The target is an alpha/beta hydrolase from Propionibacteriaceae, possibly one domain of a larger protein. The site spans the face of its N-terminal helix and neighbouring loops, where exposed hydrophobic side chains lie among arginines. The binder was a 63-residue, three-helix miniprotein. All structures and binding outcomes here were computed rather than measured.

Target sequence: MRFADRVADYANVLAAQARSLVPRRTPPAAPWGRDQRVLLLPGVWENPRYLSGLADWLGEHGWSTRTVPRLNWNTFTLARSARIVAAELERLGAAEDPVLVVAHSKGGLIAKHVMADPAYGDLIAGCVAVSTPFEGSWLAGLFLPGFGVRNLRSRNAAIRALALQAEVNARIVSIYPRMDPHVPEGSRLAGAAANIEIDTTGHFRVLDHRDARAAILAGLDQLAG

Starting binder: SEEFTEEEDAMIMMMAIYEAIRELNREEGYDDEDTLEETRDFLKQFFSEESIEEFFKFLEEEQ

Backbone model:
């Protein structure tokens, strides 16, 4: 197989993985509320529309939601992602009235980074994190045959540095499936406001699970009160 | 079929990641000017600085 052919094959697989996560329609923009406001943060390869079903669900239960379009496919470093998210939060008025976050996977690491860095101030009041790899790699979903993860040390260094910021964990509710192949270290967060295991399997399927959605609402109520 | 070296496999993967991000950005109407920065940030999470520098040098020569 020629070099160019192999590049094209892998590029097609990666692009197909990202496309499989994107809903076909843009969710309608709900009015931005005063008290029940949630910023939605997706994982890697998940564009801002990925959580549109969850946004509709939250809207039906009285929560106004927003996304962060500048995250694109959520491929930036945690530090750059945090700057992008913080800027959007300020545009949305979070400096005056901090918002809650509901996040999937990498999105929970981004939220924690914003919460833990005093340079951002108090933009995020609390976070409900679903399938977030607080102790591990969030890149496992991009595994391809022959692809090495030999640079885990630098990725682990950023995650390890963030893990040392344990004080903010008390404002995080961690929700996760019983089995998550993408998060072998698990998503249990020491010192969290709550750790809630859902009796299902799958890094993505948990977001649609009835019990996970109930836990998200309960977590938001807990963090809001 | 014949295996690529580790260096060639790394280059293949970095190029594939770049092409995927570029294609996805164009489909969604995102700014093409950000593709190189997105690629660099993403590659930092997998590859050494040496490998990334070699990739961008290679990419410039192919442009």

Each round mutated the binder's parent sequence, the best design up to that point, and was compared with it.

## Round 1

With E7→Q and D9→E in helix 1 and E37→A and E38→M in helix 2, predicted affinity fell sharply. No reliable pose emerged. In the parent, E37 formed a salt bridge with target R80 and E38 hydrogen-bonded to target N72, while the other two hardly engaged. Losing these polar partners may explain the fall.

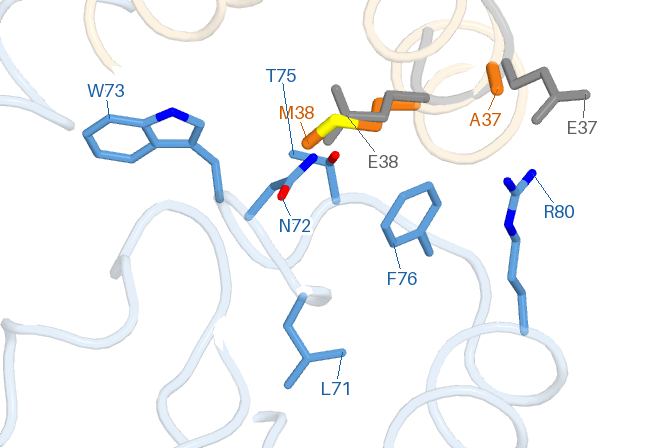
E38→M and E37→A overlaid on the parent's pose near target N72, F76 and R80, with old side chains gray, new ones orange and target residues blue. The close-ups each come from a single predicted structure, whose polar contacts are dashed; the discussion ignores those that don't recur across predictions.

## Round 2

F4→Y in the opening loop, with A16→T, A20→T and E28→I in helix 1, came out behind in the prediction. The variant could not be placed confidently. The alanines had lain against target V7, Y10, A11 and L14, where branched, polar threonine may fit poorly. Isoleucine also could not replace E28's salt bridge to target R49.

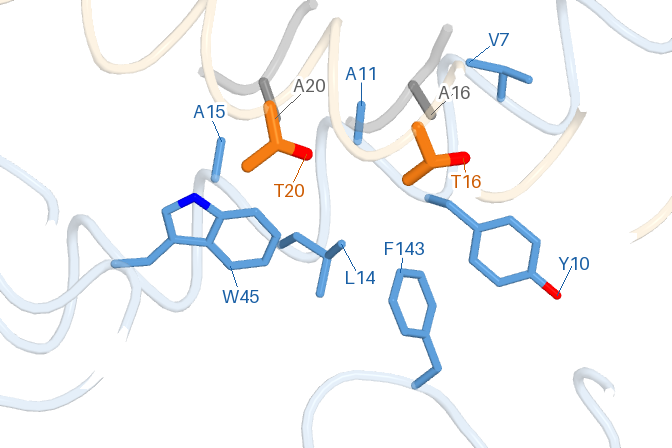
A16→T and A20→T beside target V7, Y10, A11 and L14.

## Round 3

The combination of E8→G, I12→L and E23→D in helix 1 and Y30→M in the following loop was inferior by the score. Its pose was uncertain. I12 had nestled among target F3, R6, V7 and Y10, E23 had paired with target R19, and Y30 had rested on target N72 and W73. Altered packing, shorter reach or a helix loosened by glycine could each have contributed.

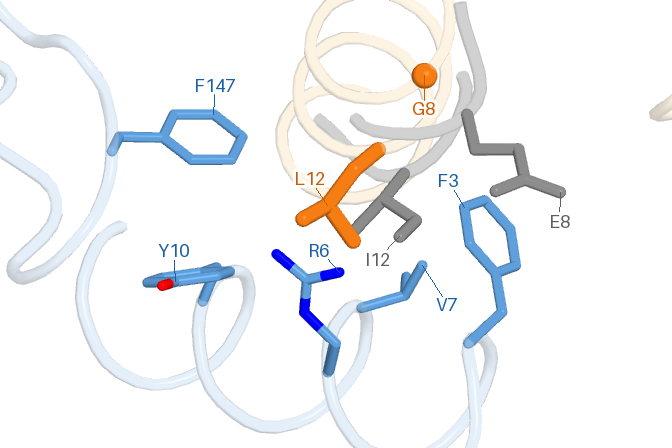
I12→L and E8→G near target F3, R6, V7 and Y10.

## Round 4

Computed binding went down with A20→V in helix 1 and F46→Y in helix 2. No dependable pose was found. A20 had touched target L14, and F46 target L139. Valine's bulk or tyrosine's hydroxyl may have been awkward against these nonpolar surfaces.

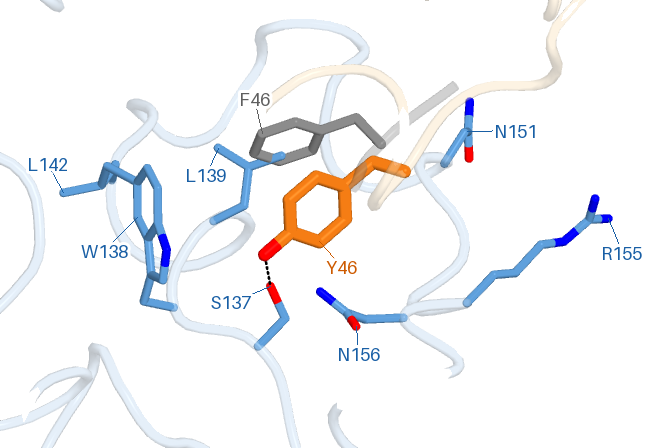
F46→Y near target W138, L139 and N151.

## Round 5

E8→D, I12→L and E27→D in helix 1, plus E38→A in helix 2, came out far behind in the prediction. Placement was again unresolved. Alanine could not keep E38's hydrogen bond to target N72, and aspartate may have been too short for E27's partner, target R19. I12→L recurred, but its own effect remained unknown.

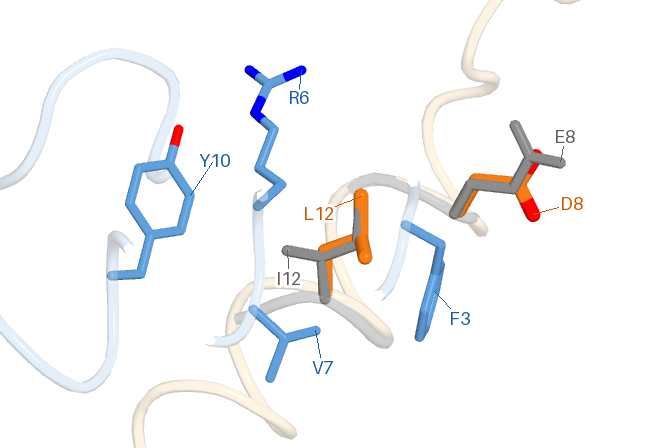
I12→L and E8→D overlaid on the parent's pose near target F3, R6, V7 and Y10.

## Round 6

After I21→L in helix 1 and E38→M in helix 2, computed binding went down steeply. The model offered no trustworthy pose. I21 had leaned on target W45, and leucine preserved its size and nonpolar character. The likelier cause was methionine, a poor substitute for glutamate beside target N72.

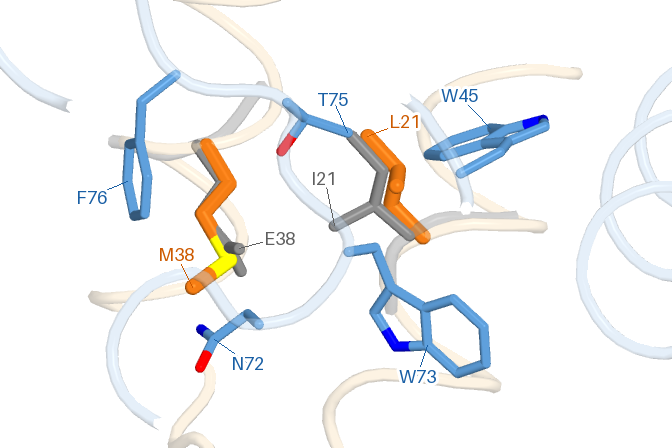
E38→M and I21→L overlaid on the parent's pose near target W45, N72 and F76.

## Round 7

D41→N in helix 2 and F47→L in the next loop were far inferior by the score. Neither new residue could be located reliably. Neutral asparagine could not retain D41's salt bridge to target R80, and leucine removed the ring that had met target F147. Either loss could have mattered.

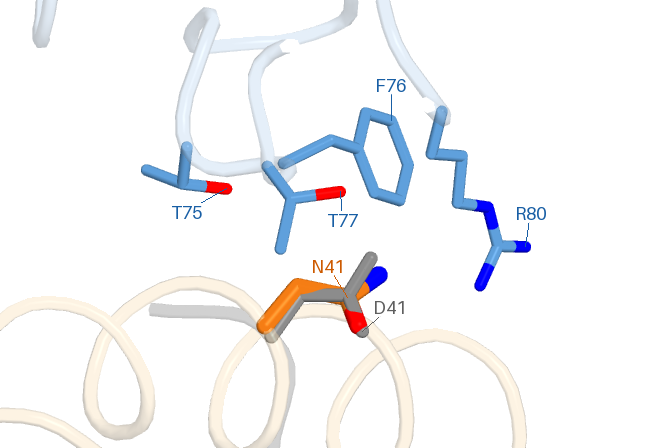
D41→N overlaid on the parent's pose near target F76, T77 and R80.

## Round 8

With I21→L in helix 1 and F46→L in helix 2, predicted affinity rose. L21 stayed against target W45. Where F46 had contacted target L139, L46 also reached L144 and L152, suggesting that leucine fitted this hydrophobic patch better. Binder A20 gained contact with target A11 and A15, though E38's hydrogen bond to target N72 disappeared. Both mutations entered the parent sequence, and the tolerance of L21 pointed to E38→M as the problem in round 6.

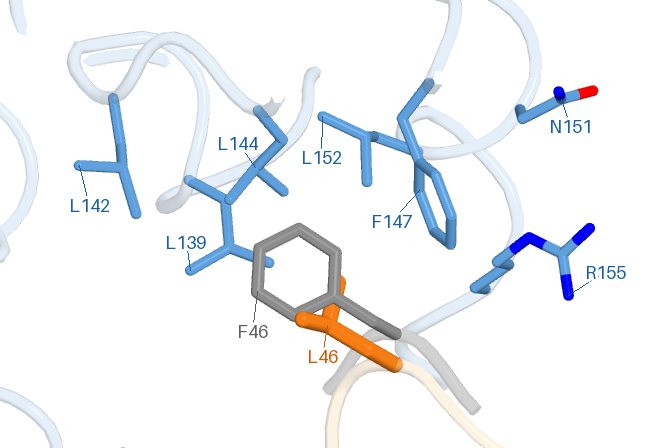
F46→L among target L139, L144 and L152.

## Round 9

E37→I and K44→Q in helix 2, S48→T in the next loop and F58→K in helix 3 came out ahead in the prediction. None of the replaced residues had a steady target contact in the current parent. Now I37 lay against target F76 and R80, Q44 against T77 and K58 against F3, while T48 grazed R155. Binder E38 regained its hydrogen bond to target N72. Added packing around the edge plausibly helped, and all four were carried forward.

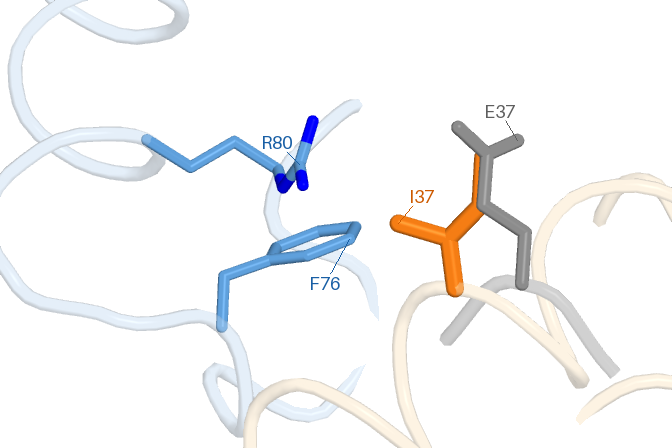
E37→I beside target F76 and R80.

## Round 10

Predicted affinity fell a long way with L21→M in helix 1 and D41→S in helix 2. M21 kept target W45 and added T75. S41 still hydrogen-bonded to the backbone of target T77 but lost the R80 salt bridge, and binder I37 came away from target F76 and R80. A small, neutral residue apparently supported this region less well, although methionine may have shared the blame.

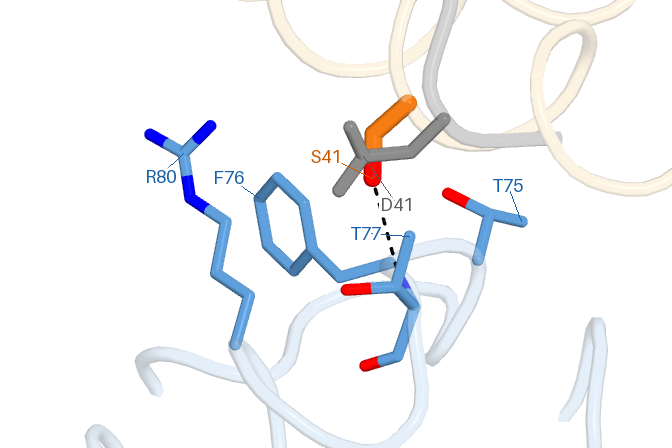
D41→S near target F76, T77 and R80.

## Round 11

I12→W in helix 1 with Q45→Y in helix 2 was much inferior by the score. No convincing pose remained. Tryptophan may have overfilled the space among target F3, R6, V7 and Y10. Tyrosine may likewise have crowded target T75, W138 and L139, which Q45 had only brushed.

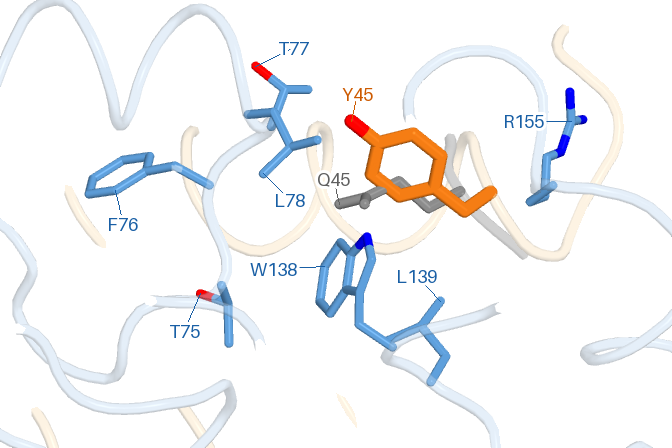
Q45→Y overlaid on the parent's pose near target T75, W138 and L139.

## Round 12

Computed binding went up with E3→D in the opening loop and D32→E in helix 2. Neither position held a steady target contact before or after. Binder Y30 gained a hydrogen bond to target N47, but the contacts did not show why these mutations helped. Both joined the parent sequence.

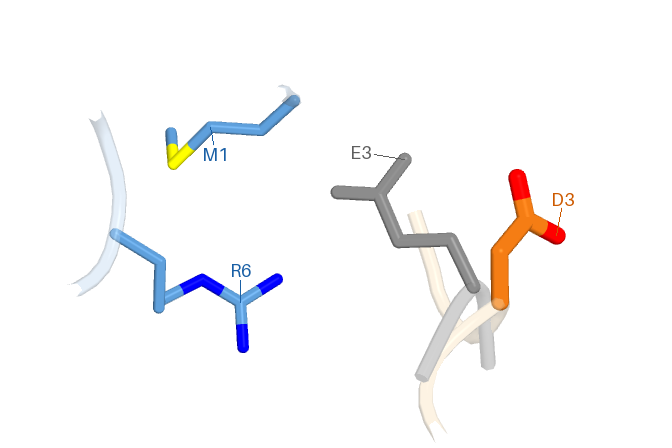
E3→D with target M1 and R6.

## Round 13

S51→E and E53→A, both in helix 3, left predicted affinity essentially unchanged. Old and new side chains alike stayed clear of the target, although binder L46 picked up contact with target L144. The parent sequence was kept.

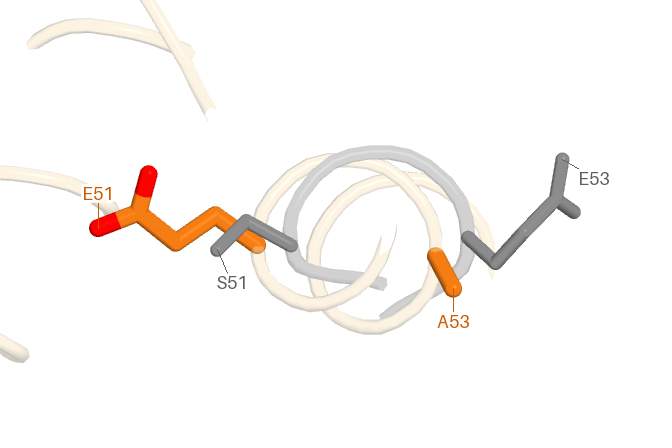
S51→E and E53→A, with no target residue close enough to draw.

## Round 14

E38→Q and D41→E in helix 2 came out far behind in the prediction. Q38 still touched target F76 but lost N72. E41 kept the salt bridge to target R80 and added a hydrogen bond to T77, yet binder D34 and E28 lost their hydrogen bonds to target N72 and N47. Both charge at 38 and length at 41 may therefore matter.

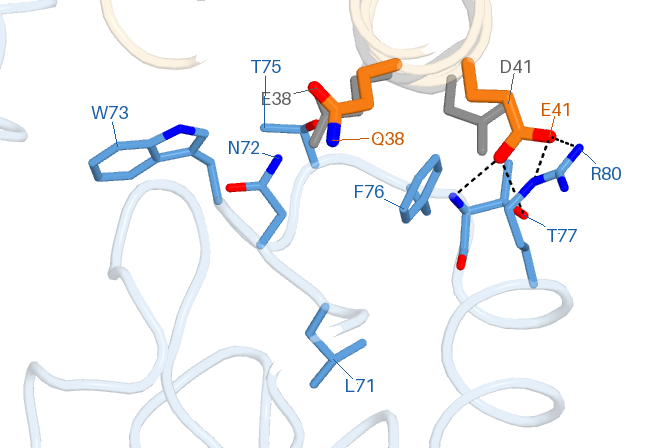
D41→E and E38→Q near target N72, F76, T77 and R80.

## Round 15

With L21→F in helix 1 and D34→E in helix 2, computed binding went down heavily. F21 reached beyond target W45 to W73 and T75, but E34 lost D34's salt bridge to target R70 and hydrogen bond to N72. Binder E28 and Y30 also let go of target N47. The larger side chains may have disturbed this polar network.

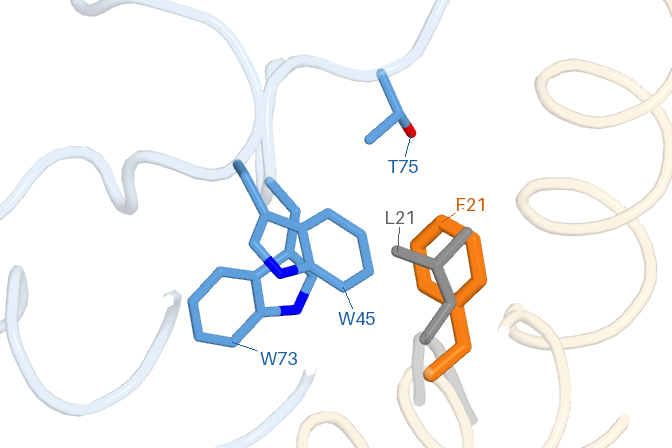
L21→F beside target W45, W73 and T75.

## What the predictions favor

The best design came from round 12 and carried E3→D, I21→L, D32→E, E37→I, K44→Q, F46→L, S48→T and F58→K. It was far superior to the start by the score, with a confidently modelled interface.

Final binder: SEDFTEEEDAMIMMMAIYEALRELNREEGYDEEDTLIETRDFLQQLFTEESIEEFFKKLEEEQ

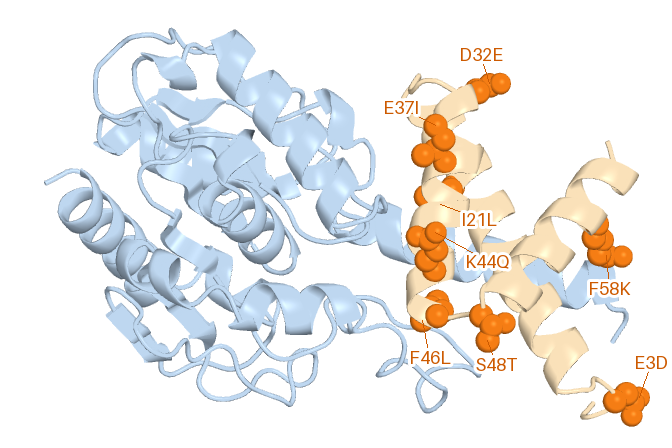
The final complex, with the target pale blue, the binder pale orange and side chains that differ from the start as orange spheres.

The predictions favored a close-fitting hydrophobic face: binder I12 against target F3, V7 and Y10, small alanines at 16 and 20 against the same helix, and L21 and L24 on target W45. On helix 2, F42 and L46 covered the region around target L139, while I37 met target F76.

Around this face, they favored acids of the right length: binder E23 and E27 for target R19, E28 for R49, D34 for R70, E38 for N72 and D41 for R80. Every variant that altered 34, 38 or 41 was predicted to bind far less well, even when charge was preserved.

The predictions argued against replacing those three acids or adding bulk at 12, 16, 20 or 21. Because mutations always came in groups, these position-by-position preferences remain inferences.